How can a small protein hold a surface where bulky, water-avoiding side chains sit beside glycine-rich loops with polar backbone groups? That is the problem posed by this site on adenosylcobinamide kinase from Niallia, and the binder facing it is a 79-residue minibinder.

Target sequence: MHFITGGSLHGKKSWALTFAKEQGFVNGKVIRLFDAKKIDIESDKEQSTDFYIMEGLEWMIKHRLQEESLEQTIVYMKTFVEELLQWERIEKNRCVFLIGSDITKGIVPIDKEDRMWRDATGLIFQQIVKKADRVDVIWYGLNERLK

Starting binder sequence: GITFRIYSDGDKFRLKVKEDGRPEQSRIISEQQLIRVLKFIIEEIKENEAWKNMRLEFDAGDVSEEIRRLIEEIYALLQ

The target presents Trp139 and Leu142 on strands, joined by a loop containing Tyr140 and Gly141, while another loop carries Leu9, His10 and Gly11. All structures here are computed, and each outcome comes from comparing predicted interfaces rather than from measurement. Every design is compared with the parent sequence, meaning the best one so far.

## Design 1: F40V

Q: Phe40, in the binder's first helix, rests against the target's His10, Gly11, Tyr140 and Gly141. Should F40V be avoided?

A: Yes, predicted binding drops, so Phe40 stays. The binder shifts, leaving Val40 against the target's Ser14, Trp15 and Gly141, while binder Glu44 meets Gly11 and hydrogen-bonds to Ser14. Valine is probably too small to bridge the two target loops as the phenyl ring does.

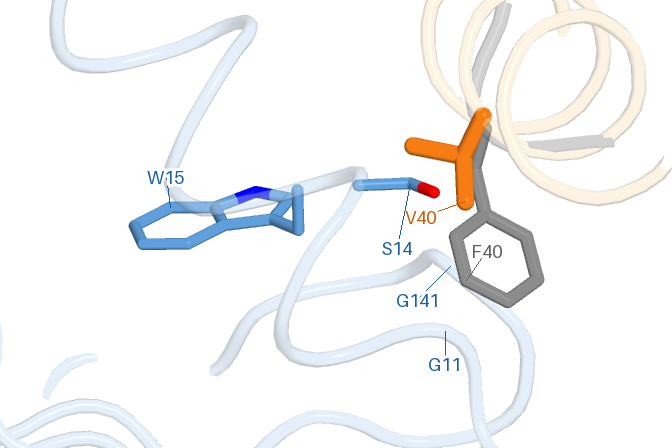
F40V near target Gly11, Ser14, Trp15 and Gly141, with the old binder laid onto the new pose, the old side chain in gray, the new one in orange and target residues in blue. Each close-up shows one of several predicted models, with close polar atoms joined by dashes; only those that persist from model to model count as bonds in the text.

## Design 2: Q25T

Q: Gln25, on the binder's third strand, lies against the target's Trp139 and hydrogen-bonds to it. Imagine a version that differs only by Q25T. How would its affinity compare?

A: Its predicted affinity is higher, and it becomes the parent sequence. Thr25 keeps both interactions, and binder Glu19 gains a hydrogen bond to target His10 and packing against Tyr140. Threonine suits strands and is less flexible than glutamine, so it may offer a better-positioned polar group.

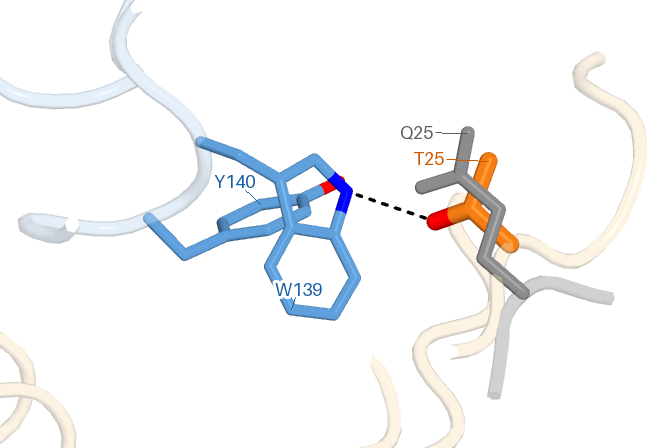
Q25T with target Trp139 and Tyr140.

## Design 3: F4Y and F40Q

Q: Phe4, on the binder's first strand, touches the target's Tyr140, while binder Phe40 spans the two loops. Does combining F4Y with F40Q weaken or strengthen the grip?

A: It greatly weakens the modelled grip, and neither substitution is kept. Tyr4 still meets Tyr140, but Gln40 only grazes the target's Gly11, Ser14 and Gly141, and binder Glu19 loses its bond to His10. Losing the ring at position 40 is a plausible cause, although the two effects cannot be separated.

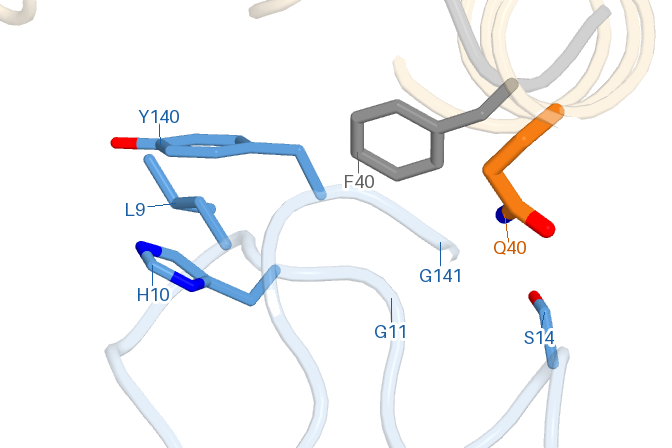
F40Q among target Leu9, His10, Gly11, Ser14, Tyr140 and Gly141.

## Design 4: R27L

Q: Arg27, on the binder's third strand, leans on the target's Trp139. Is binding gained or reduced with R27L?

A: It is reduced in the prediction, so Arg27 remains. Leucine still touches Trp139, and binder Trp51 picks up contact with target Tyr140, so the contacts do not explain the drop. Arginine's flat, charged end may suit the tryptophan ring better.

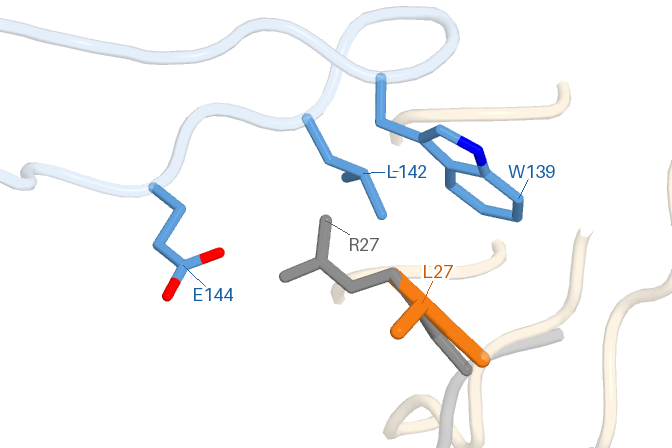
R27L with target Trp139, Leu142 and Glu144.

## Design 5: V37Y and F40S

Q: In the binder's first helix, Val37 meets the target's Leu142, one turn from where Phe40 covers the loops. Is binding diminished in the variant with V37Y and F40S?

A: Yes, predicted binding is sharply diminished, and the parent sequence stands. The binder cannot be placed reliably, so there are no new contacts to interpret. Crowding at position 37 and lost packing at position 40 could each contribute.

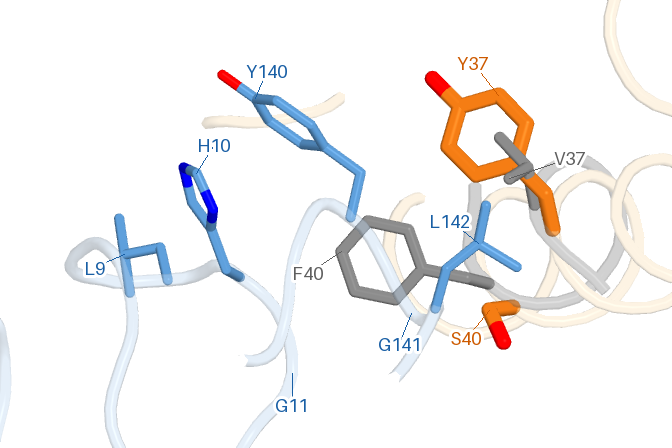
V37Y and F40S laid onto the earlier design's pose, near target Leu9, His10, Gly11, Tyr140, Gly141 and Leu142.

## Design 6: R36Q

Q: Arg36, also in the binder's first helix, contacts the target's Leu142. What would you expect from R36Q?

A: Expect roughly unchanged binding, with the parent sequence staying as it is. Gln36 also lies against Leu142, which suggests that this contact relies on the side chain's carbon stem and needs no positive charge.

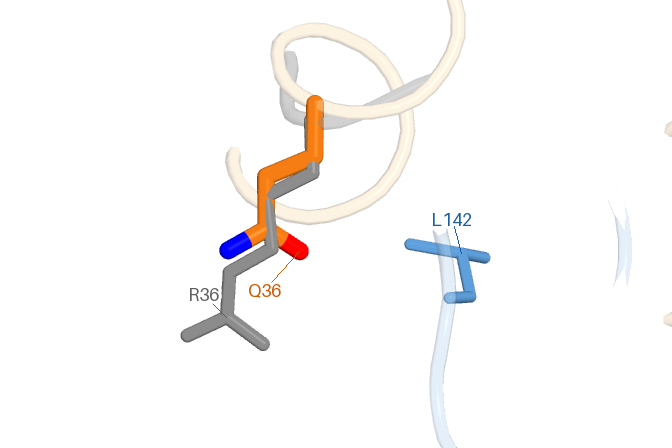
R36Q beside target Leu142.

## Design 7: Q33M

Q: Gln33 is another binder residue that reaches the target's Leu142 from the first helix. Should Q33M be avoided?

A: Not necessarily; it is predicted to be neutral, though it is not carried forward. Methionine maintains the contact with Leu142, and its greater hydrophobicity apparently adds little here.

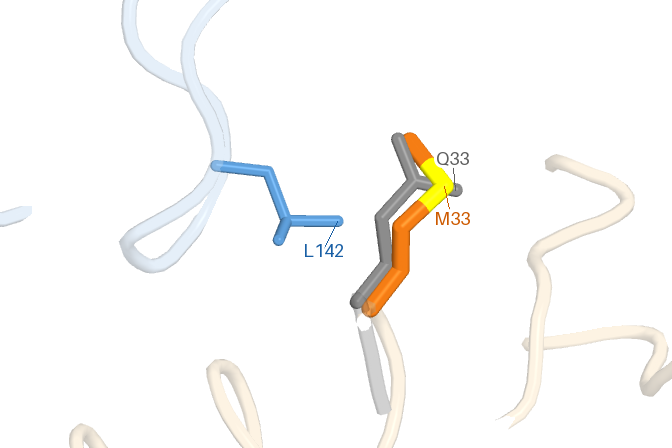
Q33M beside target Leu142.

## Design 8: T25K

Q: Thr25, on the binder's third strand, both touches and hydrogen-bonds to the target's Trp139. Imagine the parent sequence with only T25K changed. How would its affinity compare?

A: Its computed affinity is much lower, so Thr25 is retained. Lys25 hardly engages Trp139, and the bond from binder Glu19 to target His10 disappears, although binder Trp51 gains contact with Tyr140. Glutamine and threonine can both accept a hydrogen bond, such as one from a tryptophan's ring NH. Charged lysine cannot, which may account for the difference.

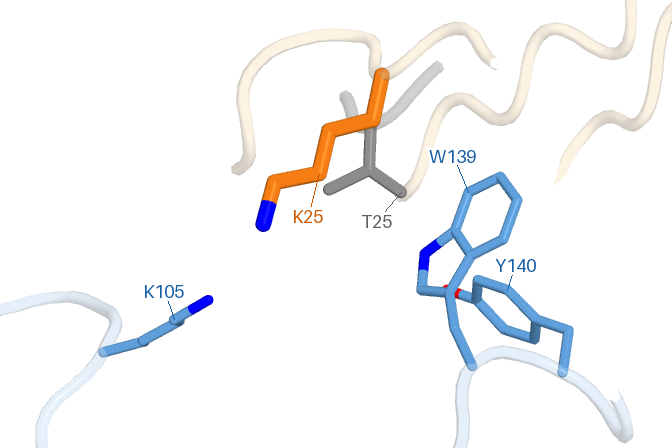
T25K with target Lys105, Trp139 and Tyr140.

## Design 9: V17A

Q: Val17, on the binder's second strand, sits against the target's Trp139 and Tyr140. Does V17A weaken or strengthen the grip?

A: It strengthens the predicted grip, and V17A joins Q25T in the parent sequence. Ala17 touches only Tyr140. Binder Ile2 trades Tyr140 for target Leu9, binder Ala50 also meets Leu9, and binder Pro23 reaches target Gly106. The smaller side chain may let the binder settle differently, giving up local packing for contacts elsewhere.

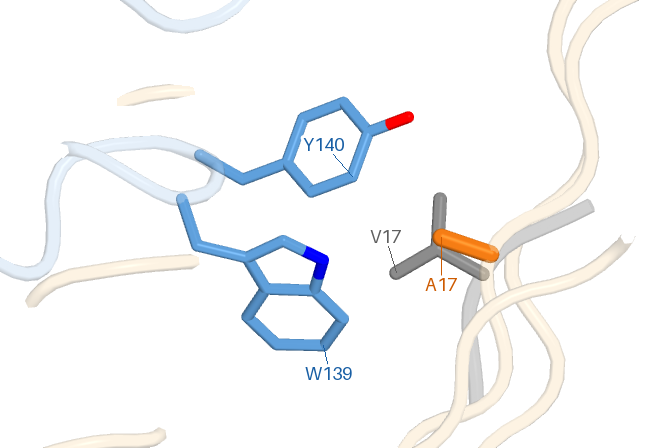
V17A with target Trp139 and Tyr140.

## Design 10: R36Q and W51Y

Q: The binder's helical Arg36 contacts target Leu142, and Trp51, in a binder loop, rests on target Tyr140. Is binding gained or reduced with R36Q and W51Y together?

A: It is gained, according to the prediction, and both enter the parent sequence. Gln36 stays on Leu142, Tyr51 hydrogen-bonds to the backbone of target Leu9, and binder Pro23 leaves Gly106. Because R36Q alone is neutral in an earlier parent sequence, W51Y is the likelier source of the gain, perhaps because its hydroxyl gives the loop backbone a partner.

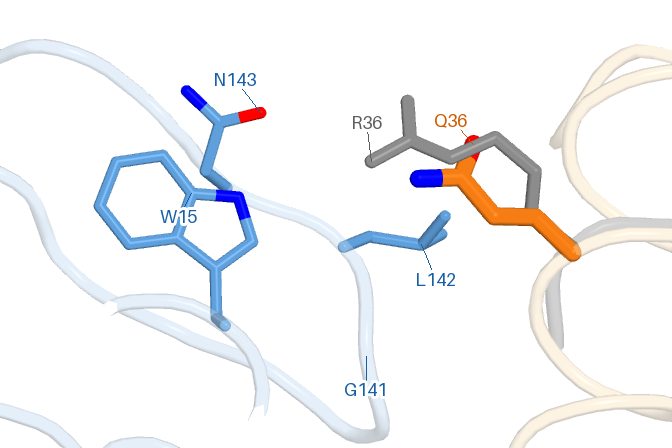
R36Q with target Trp15, Gly141, Leu142 and Asn143.

## Design 11: I29L

Q: Ile29, on the binder's third strand, only brushes the target's Leu142. Is binding diminished in the I29L variant?

A: No, predicted binding is about the same, and the parent sequence keeps Ile29. Leu29 makes fuller contact with Leu142, and binder Pro23 returns to target Gly106. Added contacts, then, do not always make a better design.

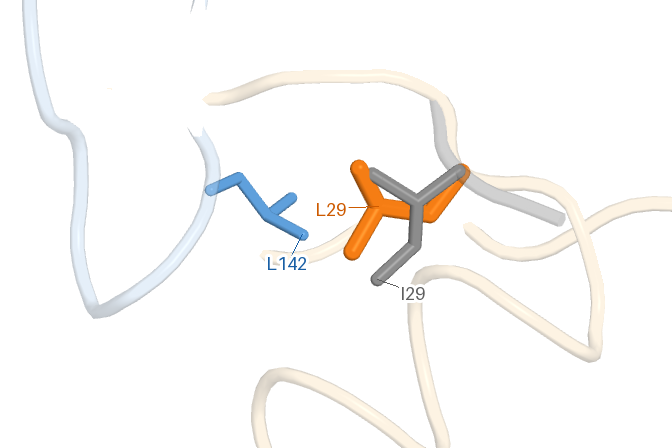
I29L beside target Leu142.

## Design 12: Q32A

Q: Gln32 lies in the binder's first helix and has no lasting contact with the target. What would you expect from Q32A?

A: Expect much the same binding, and no change to the parent sequence. Alanine makes no consistent contact either, so this position probably lies outside the interface.

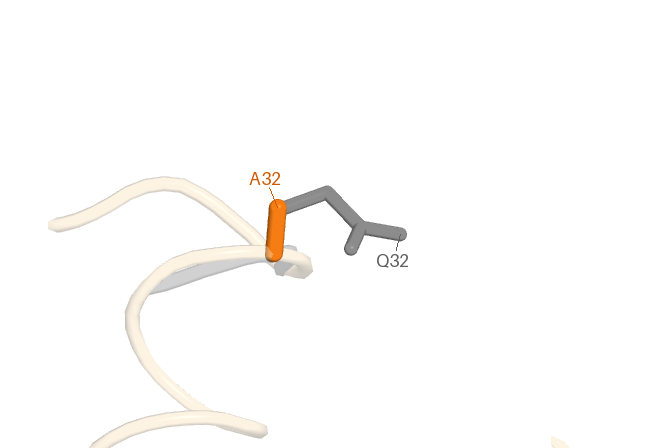
Q32A, with no target residue close enough to be drawn.

## Design 13: Y51V

Q: The binder's loop residue Tyr51 hydrogen-bonds to the backbone of target Leu9. Should Y51V be avoided?

A: Yes, modelled binding drops, so Tyr51 stays. Val51 has no stable hold on the target, and the binder's Ile2, Glu19 and Ala50 all lose their packing against Leu9. A new salt bridge from binder Arg27 to target Glu144 does not make up for this. Valine seems to lack the reach of either aromatic residue, as well as the hydroxyl that may secure this loop.

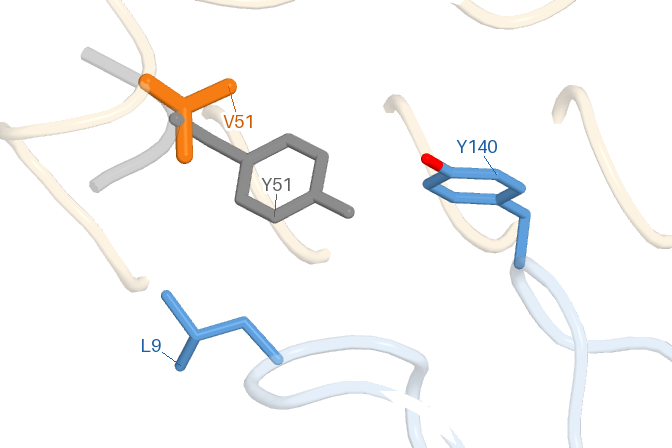
Y51V with target Leu9 and Tyr140.

## Design 14: S26A

Q: Ser26, on the binder's third strand, makes only glancing contact with the target's Trp139. Imagine a version differing only by S26A. How would its affinity compare?

A: Predicted affinity is comparable, and the substitution is left behind. Ala26 is just as marginal, and a salt bridge between binder Arg27 and target Glu144 appears without clear benefit. Side chains alternate sides along a strand, so position 26 probably points away while 25 and 27 face Trp139.

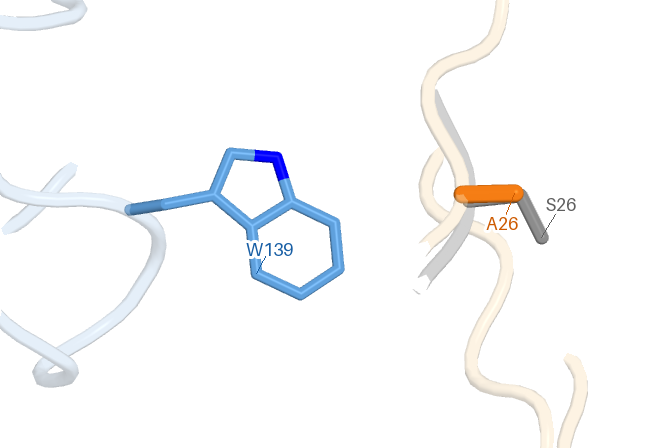
S26A near target Trp139.

## Design 15: F40Y

Q: From the binder's first helix, Phe40 covers the target's His10, Gly11, Tyr140 and Gly141. Does F40Y weaken or strengthen the grip?

A: It weakens the computed grip, so Phe40 is kept. Tyr40 preserves those contacts and adds hydrogen bonds to the backbone of target Leu9 and Gly11, so the contacts alone leave the result unexplained. Burying the hydroxyl may cost more, in lost water or strain, than the new bonds repay.

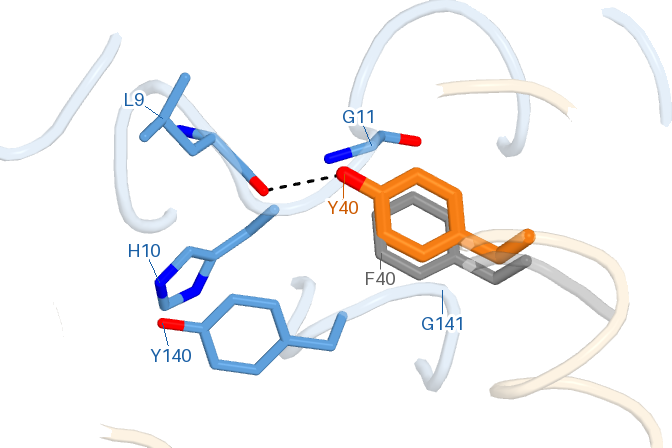
F40Y among target Leu9, His10, Gly11, Tyr140 and Gly141.

## Design 16: Q36M

Q: Gln36, in the binder's first helix, lies against the target's Leu142. Is binding gained or reduced with Q36M?

A: Neither; predicted binding is essentially unchanged, and Gln36 remains. Methionine touches Leu142 as glutamine and arginine do, suggesting that various long side chains can serve here.

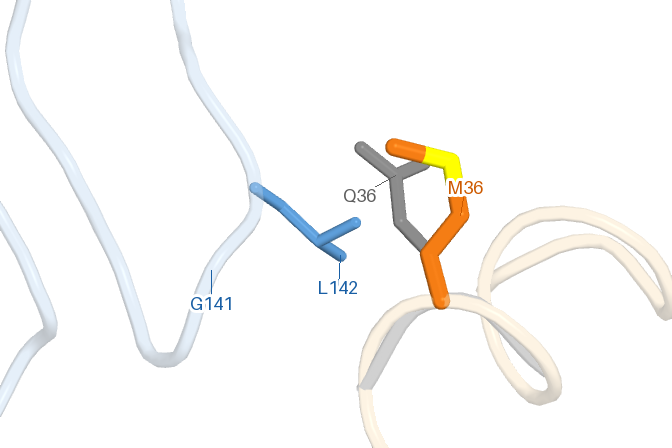
Q36M with target Gly141 and Leu142.

## Design 17: G21V

Q: Gly21, in a binder loop, forms a backbone-to-backbone hydrogen bond with the target's Ile107. Is binding diminished in the G21V variant?

A: No, it is predicted to be about the same, and the parent sequence keeps Gly21. Val21 loses the bond and has no persistent target contact, so that interaction probably contributes little.

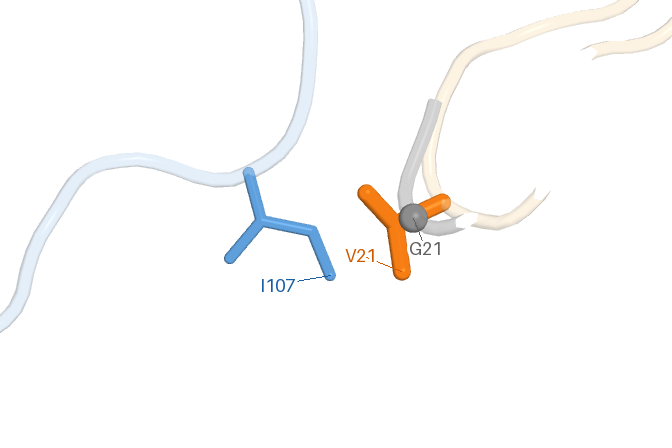
G21V near target Ile107.

## What this target wants

The best design overall is design 10, which carries V17A, Q25T, R36Q and W51Y. It is predicted to bind far better than the starting binder, and its interface is modelled with confidence.

Final binder sequence: GITFRIYSDGDKFRLKAKEDGRPETSRIISEQQLIQVLKFIIEEIKENEAYKNMRLEFDAGDVSEEIRRLIEEIYALLQ

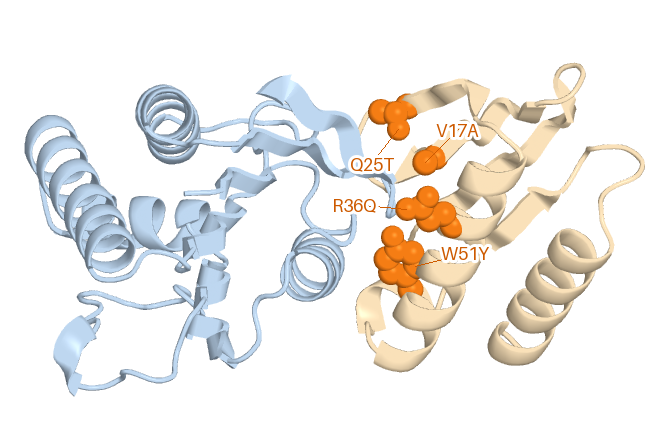
The whole final complex, with the target in pale blue, the binder in pale orange and the side chains that differ from the start as orange spheres.

The predictions favor phenylalanine at binder position 40, bridging the target's His10 and Gly11 to Tyr140 and Gly141. Beside target Trp139, they favor a compact hydrogen-bonding residue, threonine, at position 25 and arginine at 27, with a small alanine at 17 against Tyr140. At position 51 they favor tyrosine, which reaches the backbone of target Leu9. The binder's Glu19 hydrogen-bonds to His10 and Tyr140, and its Phe4, Leu15 and Val37 add hydrophobic packing, although no single substitution tests these residues.

There appears to be more freedom at binder positions 29, 33 and 36 around target Leu142, and at 21, 26 and 32. The predictions advise against lysine at 25, leucine at 27, valine at 51, and valine or tyrosine at 40, as well as the paired substitutions F4Y with F40Q and V37Y with F40S.